Biochemist: A valine on one helix of our target, an HPr family phosphocarrier protein from unclassified Oscillospiraceae, sits cradled by the side chains of a nanobody binder. Both chains are numbered sequentially.

The target sequence is MEMKIRLATVQDAAMFVTKMENIAGDADLKLGSRTVDAKSLIGVLQLGVGQETVLDIHSDQEGERMKDVLKAYIV

The starting nanobody is QVQLQESGGGLVQPGGSLRLSCAASGDFSSVSYVGWYRQAPGHQRELVAVKDNGAFTPYTESVKGRFTISRDNARKMVYLQMNSLKPEDTAVYYCNAVRISRRGGRYEVDDYWGQGTQVTVSS

Predicted structure:
């Protein structure tokens, strides 16, 4: 399941990663051709704080559950 | 609790340099990430640079090669060396500190900001 998100600050990125650590399975954060592990704070910070990115939660069940959890970041 | 105070802003000509300082008070040793953000009138606050306690130092693309973030834990200082300044670097610059901690078996994230220092790049 894919959704468009924006993480404006390091705090937003850290809170996002904390929430992502609670999902089962893999999730990726993508910007253009670059892909990082959405559960890695260093990876998320390297990708680009402040950029509109695509979150790919590999489990559709987890992705559906996370829509409300991630609501503040969804653009 | 961490308190941050920026200094070193001012008026500078294009091509000039400035060094911003951020003095921290309180429990700075537990801070996981420090950073600099900037906000120009009519724009969103944007990340300029972030640094951990090691070699991790990502920069926004527009400042790479011109700006350098550094951290001195012993003096509780964060710095931003700004070289080759351009008019588009004109903004209020904010120091930021982020602490990630564990309380009651949960991760908690604490976010601290300074009041900002004005940098103006104009001929």
């Amino acid at each position: 399941m894919e959704m468009k998100i924006r993480l404006a600050t390091v705090q937003d990125a850290a809170m996002f990663v904390t929430k992502m650590e609670n999902i089962a399975g893999d999730a990726d954060l993508k910007l253009g051709s670059r892909t990082v592990d959405a559960k890695s704070l260093i990876g998320v910070l390297q990708l680009g704080v402040g950029q509109e990115t695509v979150l790919d939660i590999h489990s559709d069940q987890e992705g559906e559950r996370m829509k409300d959890v991630l609501k503040a970041y969804i653009v | 609790q961490v308190q941050l105070q920026e200094s070193g802003g001012g008026l500078v000509q294009p091509g000039g340099s400035l060094r911003l300082s951020c003095a921290a008070s309180g429990d700075f040793s537990s801070v996981s990430y420090v950073g600099w953000y900037r906000q120009a009138p009519g724009h969103q606050r944007e990340l300029v640079a972030v640094k951990d306690n090691g070699a991790f130092t990502p920069y926004t693309e527009s400042v790479k090669g011109r700006f350098t973030i550094s951290r001195d834990n012993a003096r509780k200082m964060v710095y931003l060396q700004m070289n080759s300044l351009k008019p588009e670097d004109t903004a209020v610059y904010y120091c930021n500190a982020v602490r990630i901690s564990r309380r009651g078996g949960r991760y908690e994230v604490d976010d601290y900001w300074g009041q900002g220092t004005q940098v103006t790049v104009s001929s």

What holds them together?

Structural biologist: That valine, the target's Val10, meets the binder's Tyr33, Val50 and Val98, while binder Tyr37 hydrogen-bonds to its backbone. Binder Phe56 lies on target Ile42, Leu45 and Gln46. All structures and outcomes here come from a prediction model, and real binding may differ.

Biochemist: What does Tyr33→Phe/Pro58→Ile do?

Structural biologist: It is predicted to bind better and becomes the parent, the design to beat. In CDR1, Phe33 keeps target Val10 and Leu45 but loses Leu41. In CDR2, Ile58 brushes Leu45, where proline had no steady contact. Both plausibly suit a nonpolar patch, though their effects can't be separated.

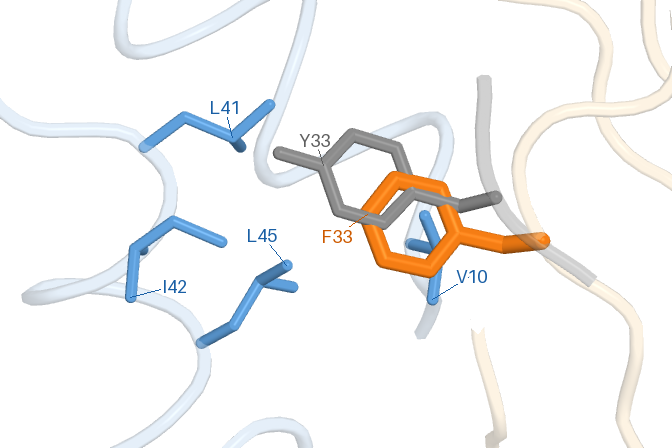
Tyr33→Phe near target Val10, Leu41, Ile42 and Leu45, with the old side chain gray, the new one orange and target residues blue. Only one of the repeated predictions is pictured each time, with dashes for its possible hydrogen bonds; some don't hold up in repeat predictions, and the text doesn't count them.

Biochemist: And Val98→Ala/Asp111→Ser, in CDR3?

Structural biologist: Predicted binding is about level, so the parent stays. The shorter side chains only graze target Val10 and Gln11, respectively, where the originals rest firmly.

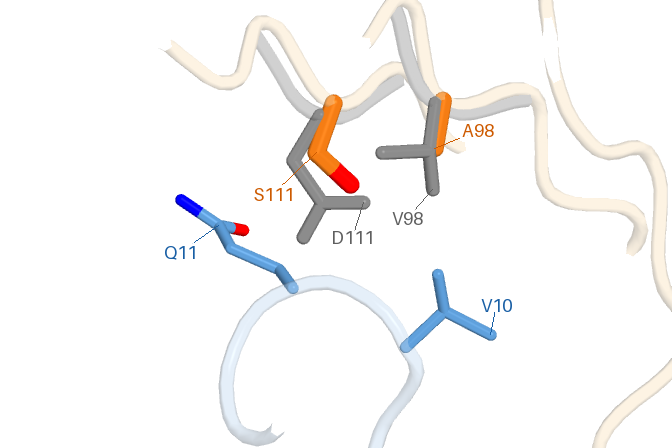
Val98→Ala and Asp111→Ser beside target Val10 and Gln11.

Biochemist: What about Phe33→Tyr/Ile100→Leu?

Structural biologist: It is comparable by the score and isn't kept. Tyrosine covers target Val10 and Leu45 as phenylalanine does. In CDR3, Leu100 retains faint contact with target Ala14 and Leu41 but leaves Val10.

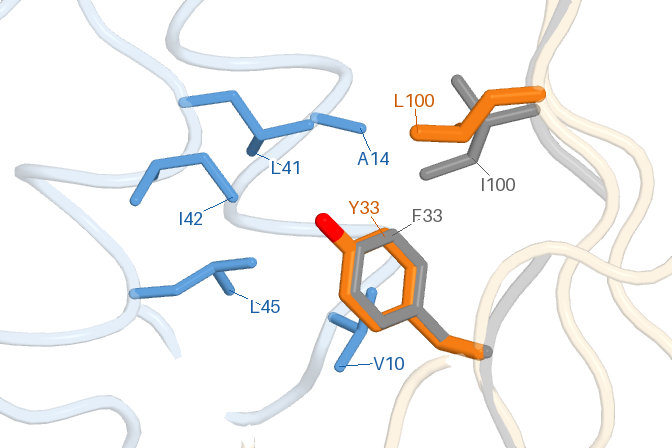
Phe33→Tyr and Ile100→Leu with target Val10, Ala14, Leu41 and Leu45.

Biochemist: How does Phe33→Glu/Tyr107→Leu fare?

Structural biologist: It is expected to hurt badly, and no reliable complex emerges. The parent's Tyr107, in CDR3, lies against target Val17 and Leu41, its backbone hydrogen-bonded to Thr18. Losing that ring could be costly, as could bringing a charge against the target's Val10 and Leu45.

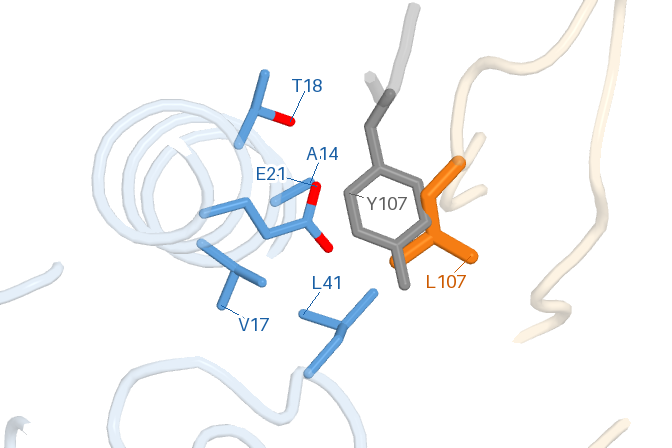
Tyr107→Leu among target Ala14, Val17, Thr18, Glu21 and Leu41.

Biochemist: Does Phe33→Leu/Asp111→Glu change things?

Structural biologist: This candidate is predicted to bind far worse, again without a trustworthy placement. Leucine may cover target Val10 and Leu45 less well than a ring, or the longer acid may fit poorly beside target Gln11.

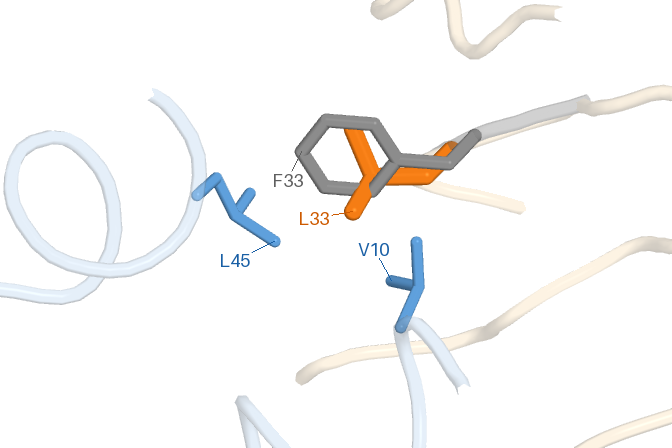
Phe33→Leu next to target Val10 and Leu45.

Biochemist: What of Gly105→Phe, in CDR3?

Structural biologist: Expected affinity hardly moves, and the parent stands. Like glycine, the ring only skims target Glu21, apparently finding no nonpolar surface to settle on.

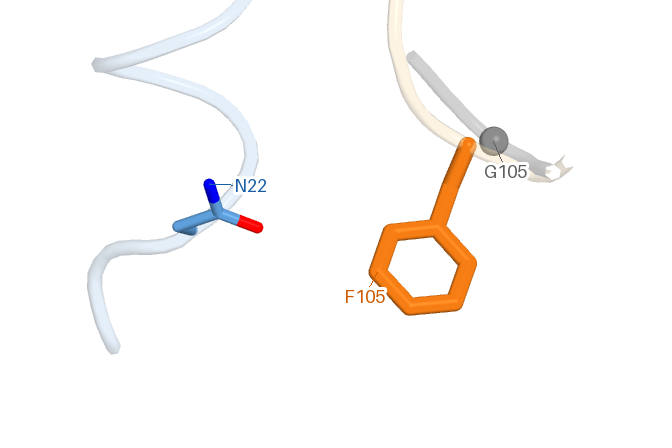
Gly105→Phe near target Asn22.

Biochemist: And Ser32→Asp/Val109→Phe?

Structural biologist: The pair is predicted to diminish binding and is dropped. Position 32, in CDR1, has no steady contact either way. In CDR3, Phe109 keeps target Met15 but trades Gln11 for Ala14. The ring may be too bulky there, though the added charge could also matter.

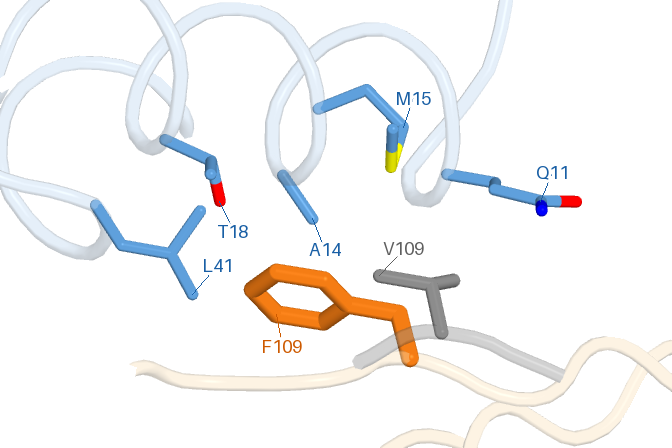
Val109→Phe with target Gln11, Ala14, Met15, Thr18 and Leu41.

Biochemist: How about Ile100→Leu/Arg106→Gly?

Structural biologist: That is expected to enhance affinity, giving a new parent. Leu100 again just reaches target Ala14 and Leu41. In CDR3, Arg106 rests on target Thr18, whereas glycine grazes Thr18 and Glu21, and binder Tyr107 gains target Ala14. Glycine may let the loop settle, but neither replacement is tested alone.

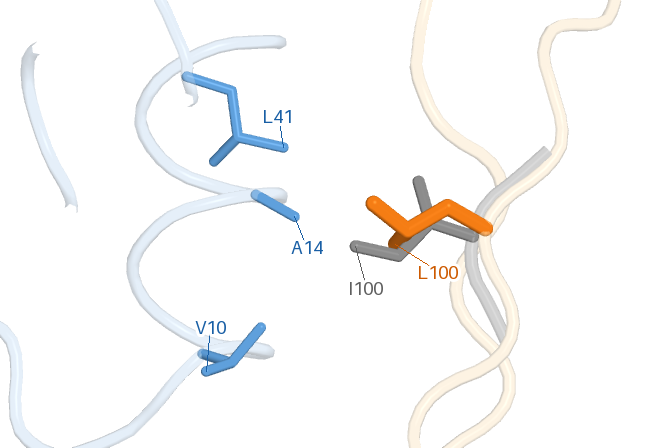
Ile100→Leu facing target Val10, Ala14 and Leu41.

Biochemist: What happens with Phe56→Leu/Leu100→Phe?

Structural biologist: It is far inferior by the score. In CDR2, Leu56 holds target Ile42 but gives up Leu45 and Gln46. Phe100 presses more firmly on target Ala14 and Leu41, yet binder Tyr107 loses Ala14, Val17 and its backbone bond to Thr18. New contacts elsewhere apparently don't compensate.

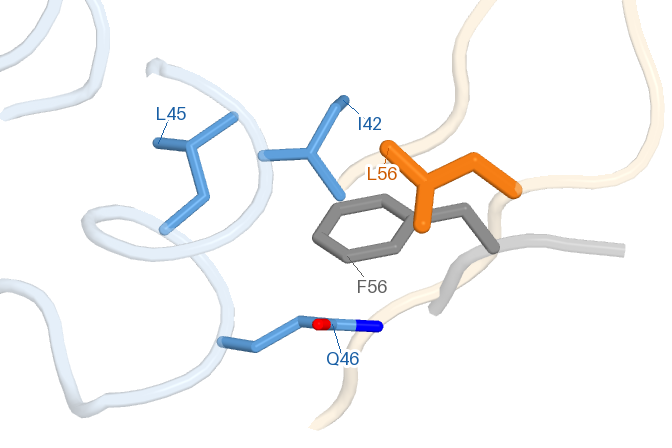
Phe56→Leu against target Ile42, Leu45 and Gln46.

Biochemist: And Gly105→Arg?

Structural biologist: Binding is predicted to stay much the same, so it isn't adopted. Arg105 hydrogen-bonds to the backbone of target Glu21, and binder Gly106 also bonds to that residue. Binder Tyr107 slips off target Ala14 and Val17, perhaps cancelling the gain.

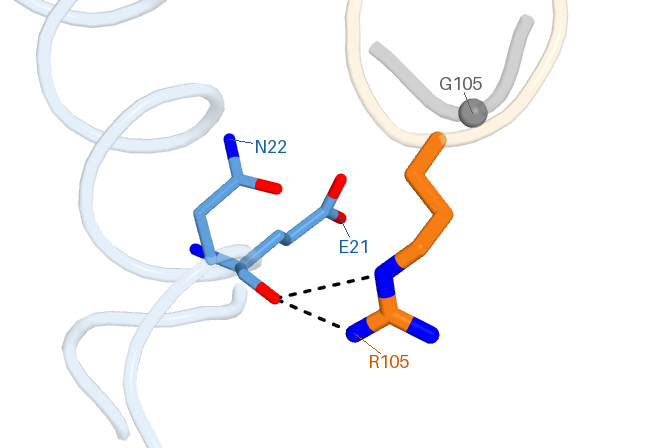
Gly105→Arg beside target Glu21 and Asn22.

Biochemist: Where does Phe33→Leu/Phe56→Tyr land?

Structural biologist: It is expected to reduce affinity sharply. Leu33 scarcely reaches target Val10 and Leu45. Tyr56 keeps target Ile42 and bonds to the Gln46 backbone, but no longer lies on Leu45. Both loosen their hold on that leucine, a plausible cause.

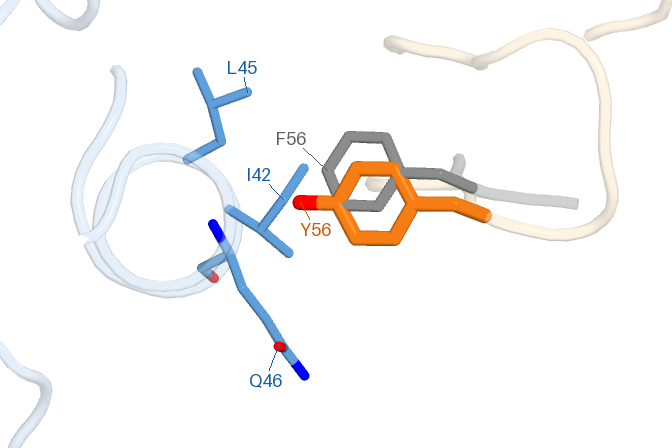
Phe56→Tyr with target Ile42, Leu45 and Gln46.

Biochemist: What about Val109→Leu/Asp111→Arg?

Structural biologist: This one is predicted to bind much worse, with no dependable arrangement to inspect. The parent's Val109 sits on target Gln11 and Met15, and its Asp111 on Gln11. Larger side chains may crowd that helix, and the charge reversal could contribute.

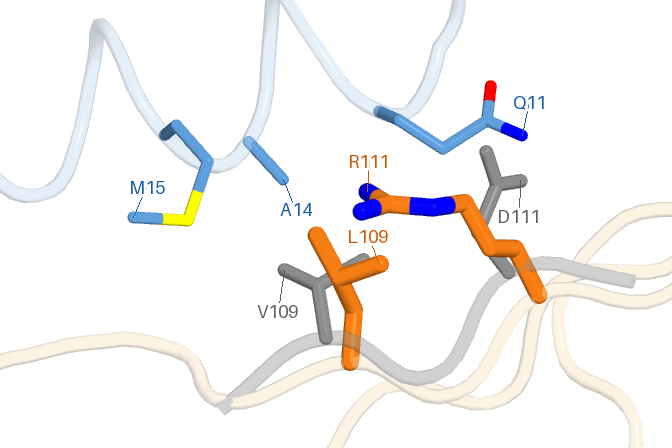
Val109→Leu and Asp111→Arg along target Gln11, Ala14 and Met15.

Biochemist: And Val50→Tyr, in CDR2?

Structural biologist: It is predicted to boost binding and is carried forward. Valine touches only target Val10. Tyrosine keeps that, extends onto Leu45 and Val49, and hydrogen-bonds to both their backbones. A ring with a polar tip seems to suit this spot, where nonpolar side chains adjoin accessible backbone. The gain comes despite binder Tyr107 losing target Val17.

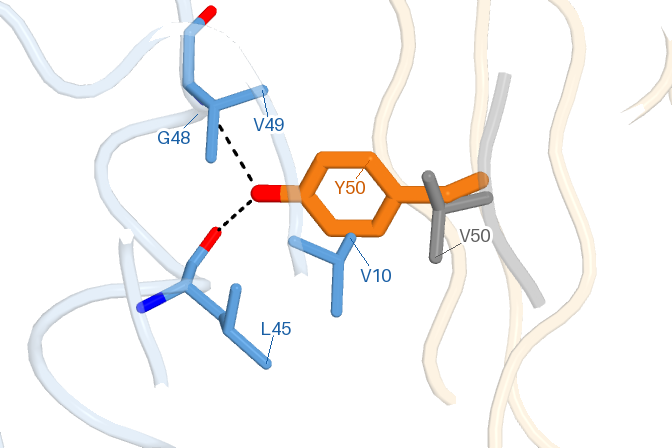
Val50→Tyr among target Val10, Leu45, Gly48 and Val49.

Biochemist: How does Gly105→Arg/Asp111→Ala compare?

Structural biologist: It is superior by the score and takes over as parent. Arg105 lightly touches target Thr18, Glu21 and now Asn22, while Ala111 keeps target Gln11 without aspartate's charge. Binder Gly106 gains a backbone bond to Glu21, and binder Val109 adds target Ala14. Arginine alone is neutral on an earlier parent, so alanine or the combination may be responsible.

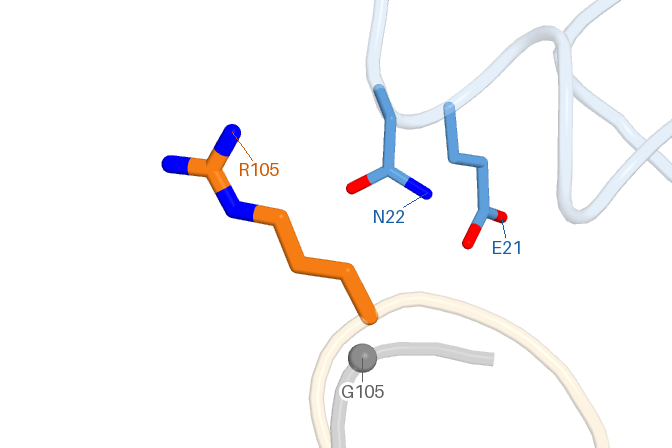
Gly105→Arg near target Glu21 and Asn22.

Biochemist: What does Gly106→Glu/Val109→Leu do?

Structural biologist: It is expected to hurt greatly. Glu106 loses the backbone bond to target Glu21, possibly through charge repulsion. Leu109 keeps target Gln11 but leaves Ala14 and Met15. Binder Tyr107 and Tyr50 also lose their bonds to target Thr18 and Val49, respectively, suggesting a wider shift.

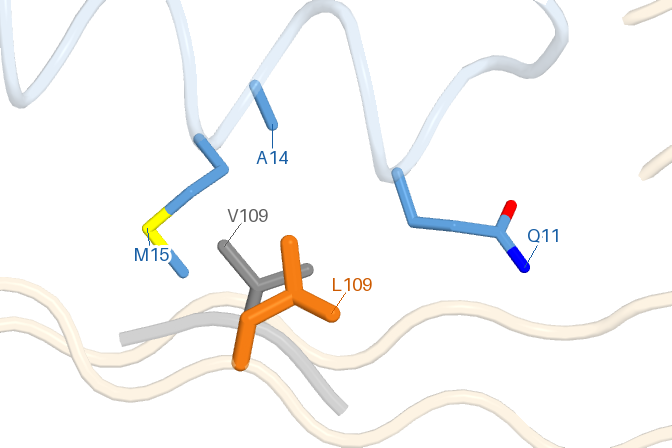
Val109→Leu by target Gln11, Ala14 and Met15.

Biochemist: And Leu100→Phe/Tyr107→Phe?

Structural biologist: The candidate is predicted to bind worse. Phe100 settles onto target Val10, Ala14 and Leu41, and Phe107 preserves tyrosine's contacts with target Thr18 and Leu41. However, the bonds from binder Tyr50 to target Val49 and from binder Gly106 to target Glu21 disappear. Extra bulk at 100 may displace its neighbours.

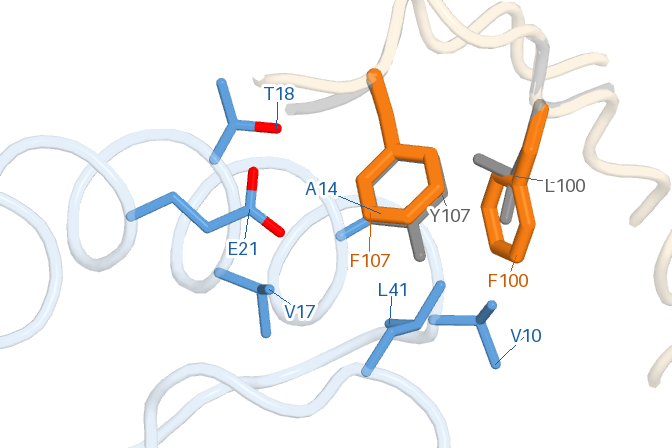
Leu100→Phe and Tyr107→Phe with target Val10, Ala14, Thr18, Glu21 and Leu41.

Biochemist: What about Phe56→Lys/Val98→Leu?

Structural biologist: It is predicted to diminish binding severely, and no credible pose remains. Lysine swaps the ring on target Leu45 and Gln46 for a flexible, charged chain, while leucine may crowd target Val10. Either could be responsible.

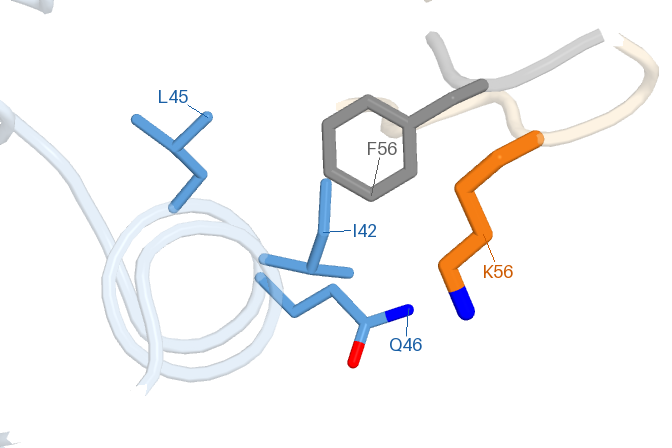
Phe56→Lys near target Ile42, Leu45 and Gln46.

Biochemist: Which design comes out best?

Structural biologist: The one carrying Tyr33→Phe/Val50→Tyr/Pro58→Ile/Ile100→Leu/Gly105→Arg/Arg106→Gly/Asp111→Ala. It is predicted to bind far better than the start, with a confidently modelled interface.

Its sequence is QVQLQESGGGLVQPGGSLRLSCAASGDFSSVSFVGWYRQAPGHQRELVAYKDNGAFTIYTESVKGRFTISRDNARKMVYLQMNSLKPEDTAVYYCNAVRLSRRGRGYEVDAYWGQGTQVTVSS

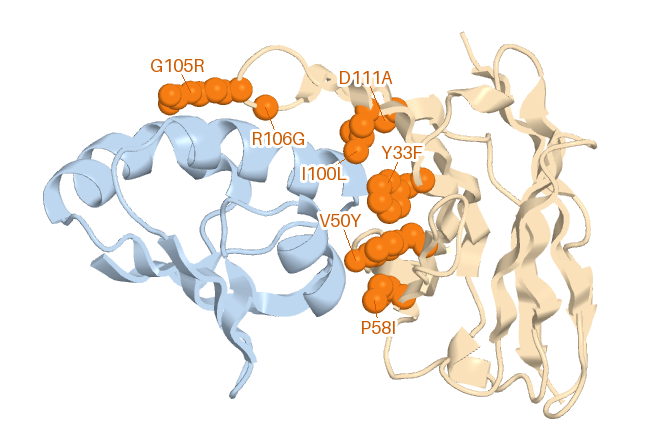
The final complex, with the target pale blue, the binder pale orange and side chains that differ from the start as orange spheres.

Biochemist: So what does this target want from a binder?

Structural biologist: The predictions favor aromatic cover for its nonpolar patch: binder Phe33 over target Val10 and Leu45, Phe56 over Leu45 and Gln46, and Tyr50 bonding to the Leu45 and Val49 backbones. Tyr50 is the only replacement that helps in isolation. Binder Ile58 adds contact with target Gln46, while framework Tyr37 and Trp113 hold target Thr9, and framework Leu47 holds Val49.

In CDR3, they favor compact side chains: Val98 on target Val10, Val109 on Gln11, Ala14 and Met15, and Ala111 on Gln11. Binder Tyr107 lies on target Leu41 and bonds to Thr18, while target Glu21 takes a backbone bond from binder Gly106 and a salt bridge from binder Arg102.

They disfavor nonaromatic residues at binder position 33, departures from phenylalanine at 56, an acid at 106, phenylalanine at 100 and larger side chains at 109 or 111. Those warnings all come from paired replacements, so each is tentative.